# Mutating a nanobody against a helical face of a peptidoglycan-binding protein

The site on this peptidoglycan-binding protein poses a mixed chemical problem. It is mostly helical, and it sets aromatic rings and small alanines beside lysines and a glutamate. A binder has to cover the nonpolar surface while leaving the charged groups with either water or a suitable partner.

Target sequence: MAGTAVLLGGALATAPAALAAPAADTCRGVSTVGLYCGYDPGTKWAEQGSKGAHVKEIQALINETTVYRKASGKRLSVDGDFGPATKAAVTWFQWYYIGESASDGIVGPQTWKELRYGKR

The starting binder is a nanobody (VHH) of 115 residues: QVQLVESGGGLVQAGGSLRLSCAASGFTSDDYMMAWYRQAPGKEREWVAAIFFASSFTKYADSVKGRFTISRDNAKNTVYLQMNSLKPEDTAVYYCYVLSSPKYWGQGTQVTVSA

Co-folded model of the target and the binder:
């Protein structure tokens, strides 16, 4: 089988400038889910200390579907680890998109509804 | 111990200017958003302006846009609200606010704008 080496996809033959830049997550509307970034279609409770694909989904949603990166000058690591940085970003998201009284840094049903279906 | 201390309030005629300051102490990082809220007698506390910690991003309530400017001096951990073209409807107690865990509110400083 003659394999076409995808030099840009991990081949070692050329300077991989395009391969050196990490790709942004792709998020889209899915009628049964809402906004979806490809990590977890569910709405599992998340808070500081939570780990998993649902945390990756939260992090990607904040990065790609909100003004967080413009407002903060930062991008969350999409590592699935709900640490202090993720808590701060969720708290800001709740303040900005829901309201001050909702900004507890915990992703429960109200915050998931805003992440999935909130207007931006 | 976290403290927020507002200053710069007072009585001013309509069309005048005031500069509010909020000095923050006891915080160990610059990973928080600071804001001004205000509460007029008989009304709910309302947001006025915000400045995000690690960027030049600012946001203003429509009622103050073009008249008020929020800024910060990170070396002094101080946020300012420059209030120009003041109107009687700007009369309120102005509160400094920090969005963190826990959230912090200042004690407030009175601004009174006479006709």
């Amino acid at each position: 089988m003659a394999g076409t080496a995808v030099l840009l996809g991990g081949a070692l033959a050329t300077a991989p400038a395009a391969l050196a830049a990490p790709a942004a997550d792709t998020c889209r509307g899915v009628s049964t889910v809402g906004l979806y970034c490809g990590y977890d279609p569910g709405t599992k409770w998340a808070e500081q200390g939570s780990k998993g694909a649902h945390v990756k989904e939260i992090q990607a949603l904040i990065n790609e579907t909100t003004v967080y990166r413009k407002a903060s000058g930062k991008r969350l690591s999409v590592d699935g680890d709900f640490g202090p940085a993720t808590k701060a970003a969720v708290t800001w998201f709740q303040w900005y998109y829901i309201g001050e009284s909702a900004s507890d840094g915990i992703v429960g049903p109200q915050t998931w509804k805003e992440l999935r279906y909130g207007k931006r | 111990q976290v403290q927020l201390v507002e200053s710069g309030g007072g009585l001013v005629q309509a069309g005048g200017s005031l500069r509010l300051s909020c000095a923050a102490s006891g915080f160990t990082s610059d990973d928080y958003m600071m804001a001004w809220y205000r509460q007029a007698p008989g009304k709910e506390r309302e947001w006025v302006a915000a400045i995000f910690f690690a960027s030049s991003f600012t946001k203003y309530a429509d009622s103050v846009k073009g008249r008020f400017t929020i800024s910060r001096d990170n070396a002094k951990n101080t946020v300012y609200l420059q209030m120009n073209s003041l109107k009687p409807e700007d009369t309120a107690v102005y509160y400094c606010y920090v969005l963190s865990s826990p959230k912090y509110w200042g004690q407030g400083t009175q601004v009174t704008v006479s006709a």

All structures and effects on binding described here come from computational prediction, and none from an experiment. Numbering runs sequentially along each chain and follows no antibody scheme. Mutations are always in the binder, and each variant is compared with the parent, the best design up to that point.

## Variant 1: S101K

Binder S101, in CDR3, only grazes target K87. Replacing it with lysine is expected to hurt binding, and the starting design remains the parent.

The new side chain brings its positive charge close to that of target K87. Repulsion between the lysines is the likely cost, and no new contact appears to offset it.

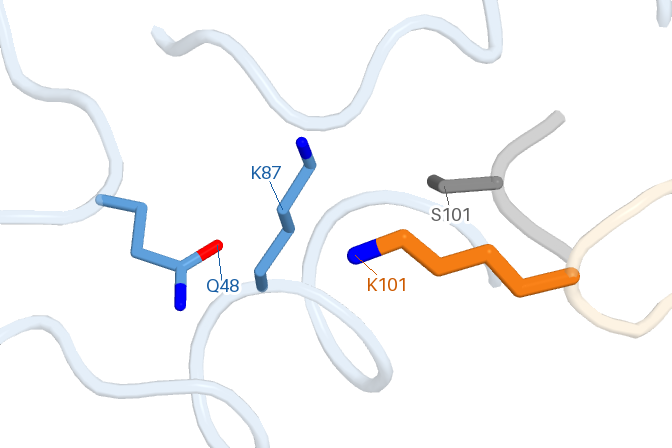
S101K near target Q48 and K87, with the old side chain in gray, the new one in orange and target residues in blue. Only one of the repeated predictions is pictured each time, with dashes for its possible hydrogen bonds; the description keeps to bonds found in a majority of the models.

## Variant 2: K103T

Binder K103, in CDR3, forms a salt bridge with target E100 and hydrogen bonds to the backbone of target E100 and S103. It also rests against that serine and bonds to its side chain. With threonine here, predicted binding is weaker, so the lysine stays.

Binder T103 holds no lasting contact with the target. Binder Y37 and W105 settle against target E100, but binder Y97 loses its hydrogen bond to it. Short, neutral threonine probably cannot replace the reach and charge of lysine.

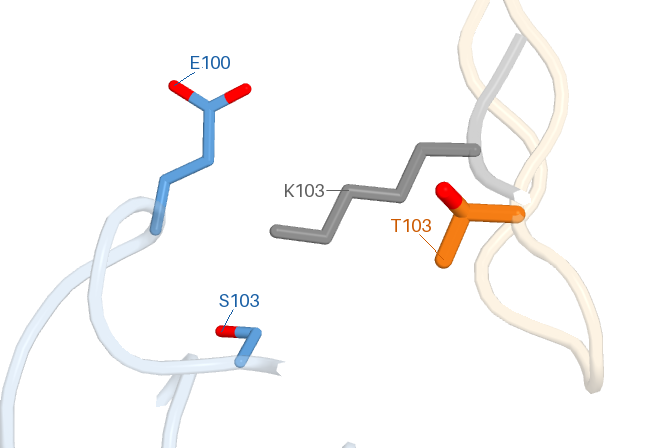
K103T with target E100 and S103.

## Variant 3: F52L

In CDR2, binder F52 lies against target A71 and W92. Leucine, still nonpolar but without the ring, leaves predicted binding about the same, and the parent is unchanged.

Binder L52 touches target A71 and Y96, while neighboring binder F53 comes into contact with target A71 and W92. The neighbor may be making up for the missing ring.

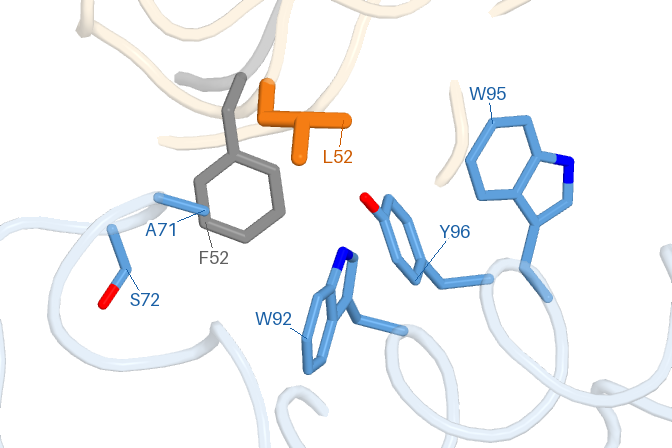
F52L among target A71, S72, W92, W95 and Y96.

## Variant 4: Y97P

Binder Y97, at the base of CDR3, leans on target E100 and hydrogen bonds to it. The proline variant is a poorer predicted binder and is set aside.

Proline has no stable contact with the target. Although binder Y37 now meets target E100, binder F52 leaves target A71, binder L99 leaves target T91, and binder K103 loses its bond to the backbone of target S103. Such scattered losses suggest that proline, which restricts the backbone and lacks an amide hydrogen, alters how the binder sits.

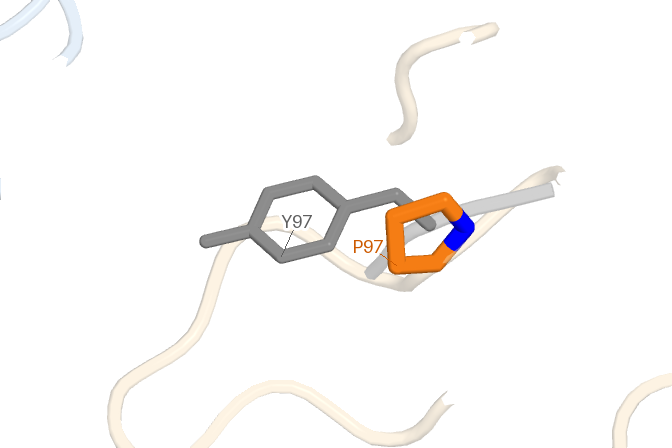
Y97P, with the old binder laid onto the new pose and no target residue near enough to draw.

## Variant 5: L99Y

Binder L99, in CDR3, sits against target T91 and W95, a helical turn apart. Tyrosine at this position is computed to be strongly unfavorable, and leucine is retained.

The prediction finds no reliable placement for this variant, so its contacts cannot be interpreted. One possibility is that a long, rigid ring does not fit the space that leucine occupies.

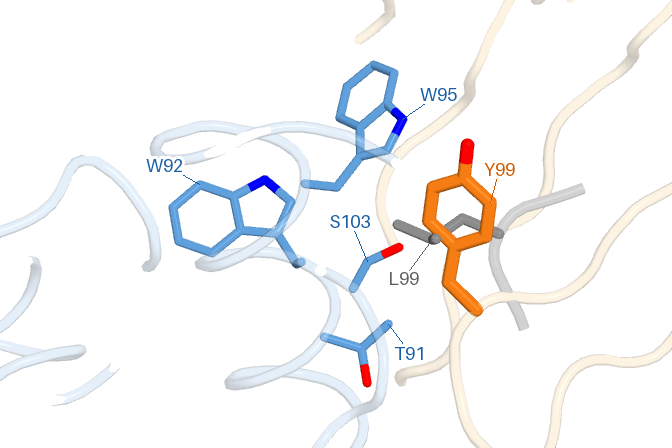
L99Y with target T91, W92, W95 and S103.

## Variant 6: Y97R

Arginine replaces binder Y97, the tyrosine that touches and hydrogen bonds to target E100. Predicted binding is essentially unchanged, and the mutation is not carried forward.

Despite its charge, binder R97 forms no steady contact with the glutamate or any other target residue. Binder Y37 switches its hydrogen bond from target W95 to target E100. Binder M33 gains contact with target T91 as binder L99 loses it, and binder F52 parts from target A71. These gains and losses may roughly cancel.

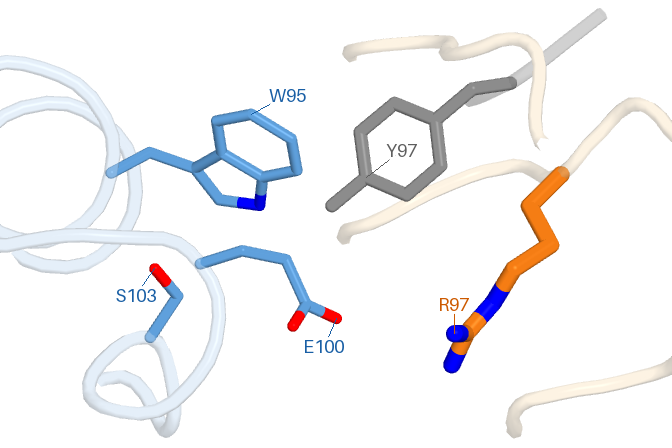
Y97R with target W95, E100 and S103.

## Variant 7: K59R

Binder K59, in CDR2, lies along target Y96. The change to arginine is computed to be about neutral, so the parent keeps its lysine.

Binder R59 rests on the same ring. Both side chains are long and positive, and this contact apparently gains little from one over the other.

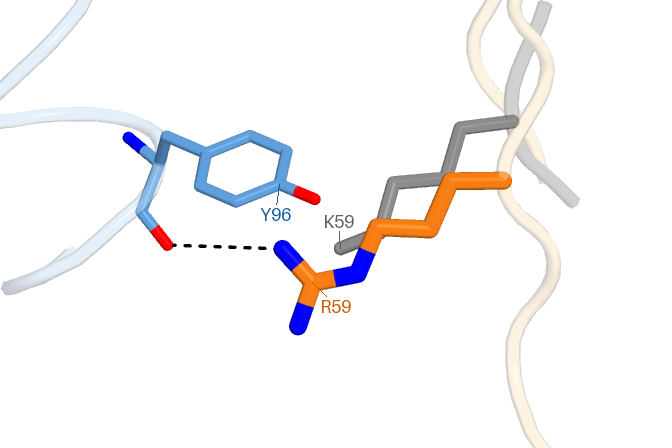
K59R beside target Y96.

## Variant 8: S101A

Alanine removes the hydroxyl from binder S101, which is in only marginal contact with target K87. This mutation is expected to help, and the variant becomes the parent.

Binder A101 nestles against target K87 and T91. Elsewhere, binder D30 gains a salt bridge with target K74, and binder K103 moves against target E100 while giving up its hydrogen bonds to target S103. A small nonpolar group plausibly suits the hydrocarbon stem of target K87, without the repulsion suggested by S101K.

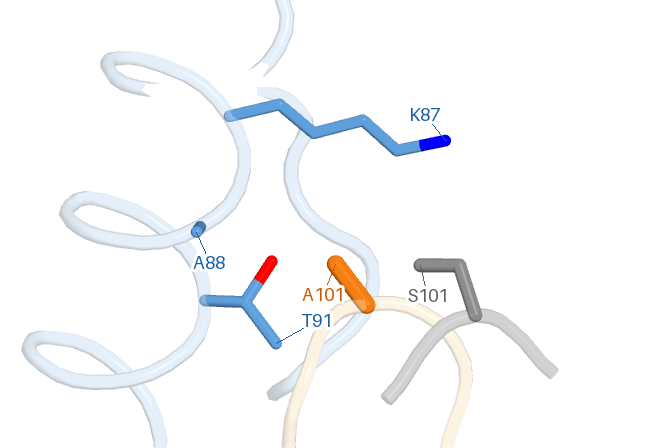
S101A with target K87, A88 and T91.

## Variant 9: P102N

Binder P102, next along CDR3, has no persistent contact with the target. Predicted binding is stronger with asparagine, making S101A/P102N the parent.

Binder N102 only brushes target K87. Binder L99 gains contact with target W92, while binder F57 loses target Y96 and binder A101 loses target T91. The contacts do not clearly explain the gain, though removing proline may let the loop settle more comfortably.

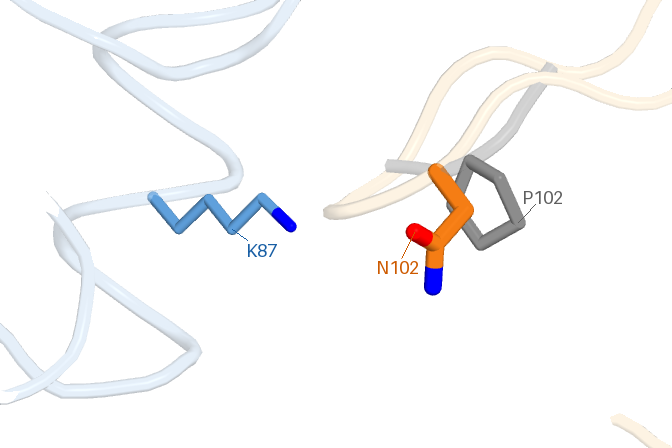
P102N near target K87.

## Variant 10: Y97R

Arginine is now placed in the S101A/P102N parent, where binder Y97 touches target W95 as well as touching and hydrogen bonding to target E100. The result is a much poorer predicted binder, which is dropped.

Binder R97 again finds no steady partner. Binder L99 loses target T91 and W92, and binder K103 loses its bond to the backbone of target E100. Binder Y37 bonds to that glutamate as in variant 6, and binder F57 reaches target V67, but these gains appear insufficient. The altered CDR3 may depend more on the tyrosine, a reminder that a mutation tolerated in one parent can be costly in another.

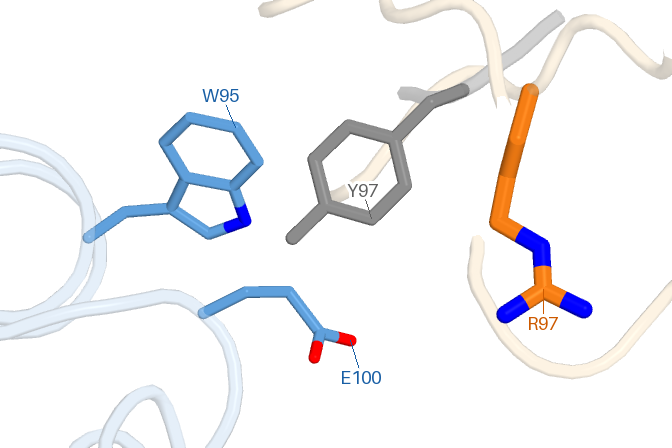
Y97R with target W95 and E100.

## Variant 11: L99F

Binder L99 now contacts target T91, W92 and W95. Phenylalanine is expected to hurt binding greatly, and the parent stands.

Binder F99 touches the same residues. Binder F57 regains target Y96, and binder K103 trades its packing against target E100 for a hydrogen bond to target S103. Little in these contacts accounts for so large a loss. Since tyrosine also fares badly, the bulk or flat shape of a ring is a likelier problem than the tyrosine hydroxyl.

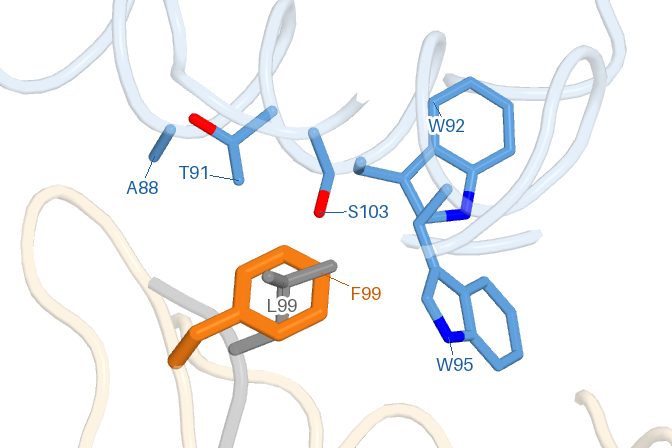
L99F among target A88, T91, W92, W95 and S103.

## Variant 12: F57R

Binder F57, in CDR2, covers target K70 and A71. With arginine in its place, predicted binding is far weaker, and the mutation is discarded.

Binder R57 still reaches both residues, but it places a positive charge near target K70. The loss probably reflects this repulsion together with the removal of an aromatic surface.

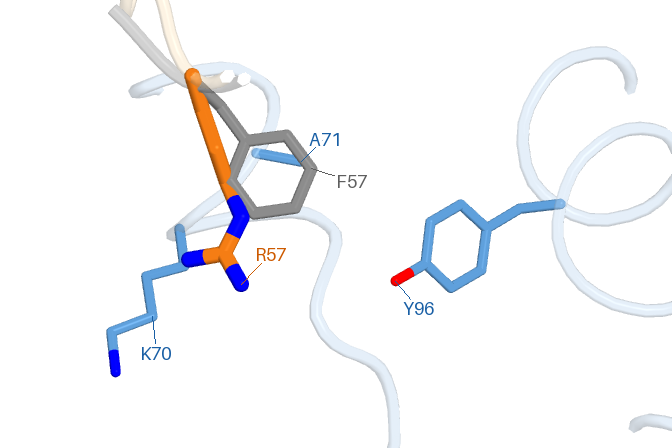
F57R with target K70, A71 and Y96.

## Variant 13: Y97I

Isoleucine takes the place of binder Y97, removing the ring that meets target W95 and E100 and the hydroxyl available to the glutamate. The exchange is computed to be highly unfavorable, so tyrosine stays.

Binder I97 makes no sustained contact with the target, and nothing is gained elsewhere. Nonpolar character alone seems inadequate here, as the shorter side chain offers neither the reach nor the hydrogen bond.

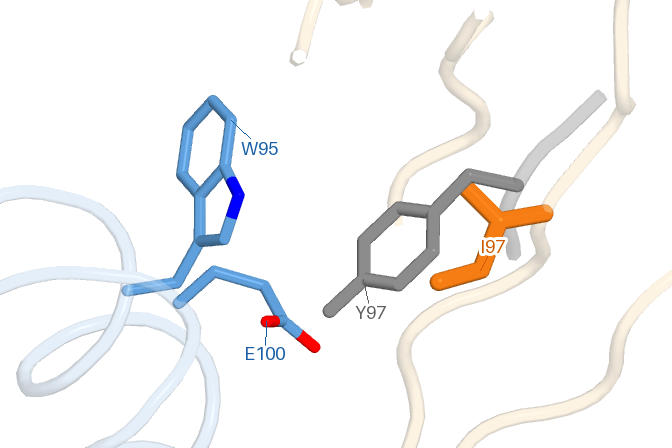
Y97I with target W95 and E100.

## Variant 14: F52L

In the current parent, binder F52 contacts target A71, S72 and W92. Leucine gives a poorer predicted binder in this background and is not kept.

Binder L52 holds target A71 and W92 and adds target Y96, but loses target S72. Binder F53 picks up target A71 without also gaining target W92 as it does in variant 3. Less help from this neighbor, along with the lost serine contact, may explain why the swap now has a cost.

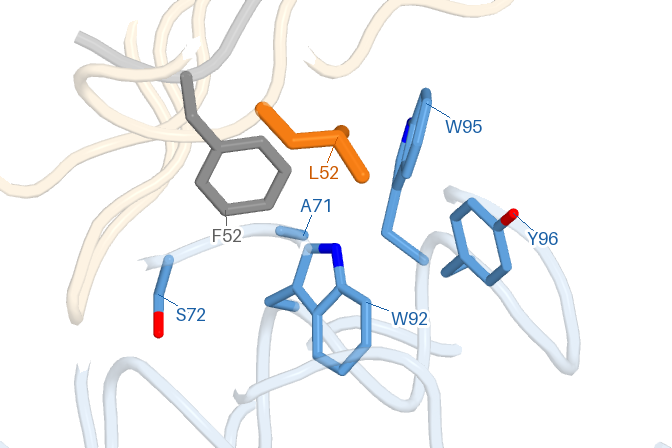
F52L with target A71, S72, W92, W95 and Y96.

## Variant 15: S55F

Binder S55, in CDR2, hydrogen bonds to the backbone of target A71, near the end of a helix. Mutation to phenylalanine is expected to hurt, and serine remains.

Binder F55 establishes no stable target contact. Backbone groups at helix ends often lack partners within the helix, so a small hydroxyl probably serves this spot in a way that a phenyl ring cannot.

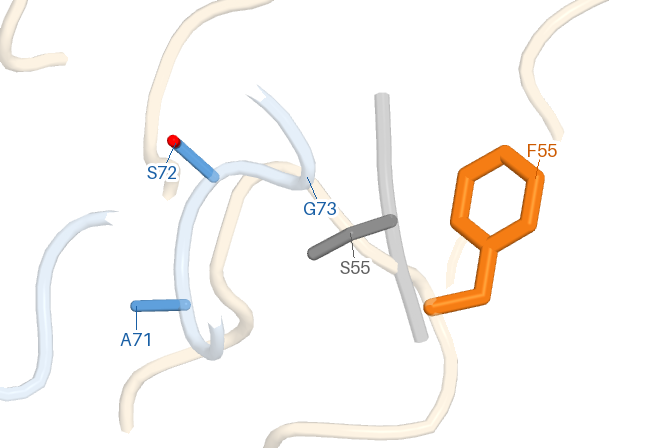
S55F near target A71, S72 and G73.

## Variant 16: F57W

Tryptophan enlarges the ring of binder F57, which rests on target K70 and A71. The variant is a better predicted binder, and the parent becomes F57W/S101A/P102N.

Binder W57 spans target A71 and Y96 and no longer lies against target K70. The backbone of binder S100 also gains a hydrogen bond to target T91. The broader ring likely bridges the alanine and tyrosine more effectively, while avoiding the charge that arginine brings.

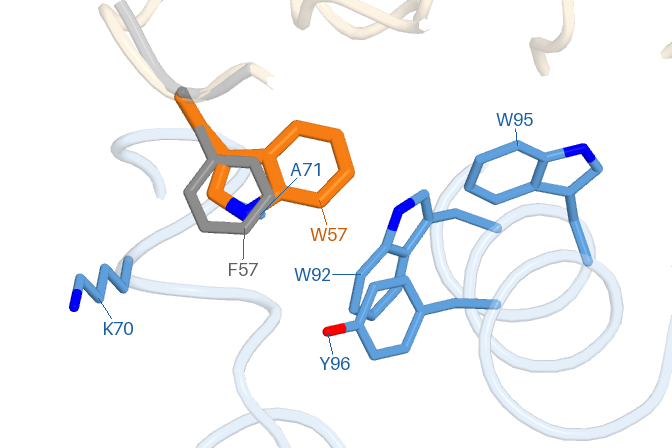
F57W among target K70, A71, W92, W95 and Y96.

## Variant 17: D31V

Binder D31, in CDR1, lies against target K74, its salt bridge partner in the starting design. Valine makes predicted binding much weaker, and aspartate is retained.

Binder V31 has no lasting target contact. Binder Y32 gains target A88 and binder K103 gains target T91, but binder L99 leaves target W95. The hydrogen bonds from binder Y97 to target E100 and from binder S100 to target T91 also disappear. Losing a negative charge near the lysine may shift the whole binder and so disturb CDR3.

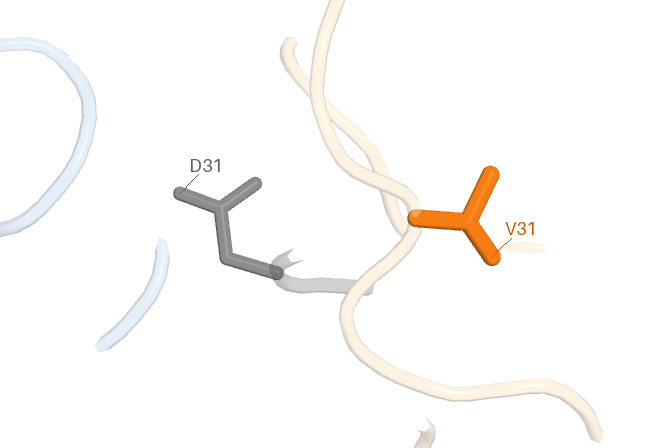
D31V, with the old binder superposed on the new pose and no target residue close enough to show.

## The final design

The best design is F57W/S101A/P102N, a far better predicted binder than the start, with a confidently modelled interface.

Final sequence: QVQLVESGGGLVQAGGSLRLSCAASGFTSDDYMMAWYRQAPGKEREWVAAIFFASSWTKYADSVKGRFTISRDNAKNTVYLQMNSLKPEDTAVYYCYVLSANKYWGQGTQVTVSA

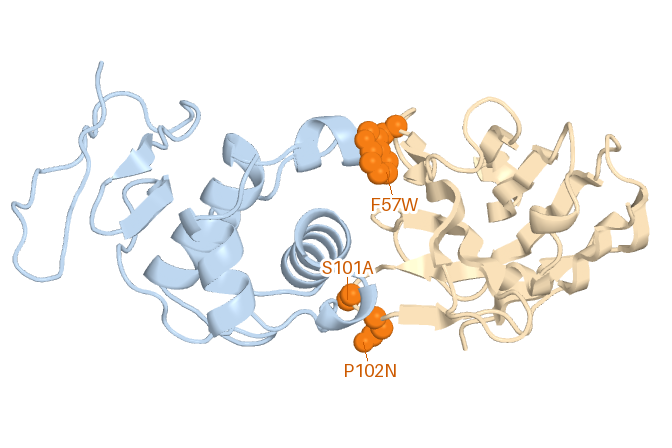
The whole final complex, with the target in pale blue, the binder in pale orange and the side chains of F57W/S101A/P102N as orange spheres.

## What this target wants from a binder

The predictions favor close nonpolar cover around target W95. Binder M33, W47, A50, Y97 and L99 surround it, and binder Y37 hydrogen bonds to it, although of these only positions 97 and 99 are varied here. Leucine is strongly preferred to phenylalanine or tyrosine at binder position 99. At binder position 97, tyrosine links target W95 and E100, and no replacement tried improves on it.

In CDR2, the models favor aromatic side chains over target A71, W92 and Y96, with phenylalanine at binder position 52 and tryptophan at 57. Serine at binder position 55 supplies a hydrogen bond to the target backbone, and position 59 accepts lysine or arginine. Near target K87, CDR3 does best with a small alanine at 101 and asparagine in place of proline at 102.

Around this core, the predictions favor complementary charge: binder D30 and D31 by target K74, and binder K103 by target E100. They disfavor positive side chains at binder positions 57 and 101, which face target lysines, and nonpolar replacements for the polar groups at binder positions 31, 55 and 97.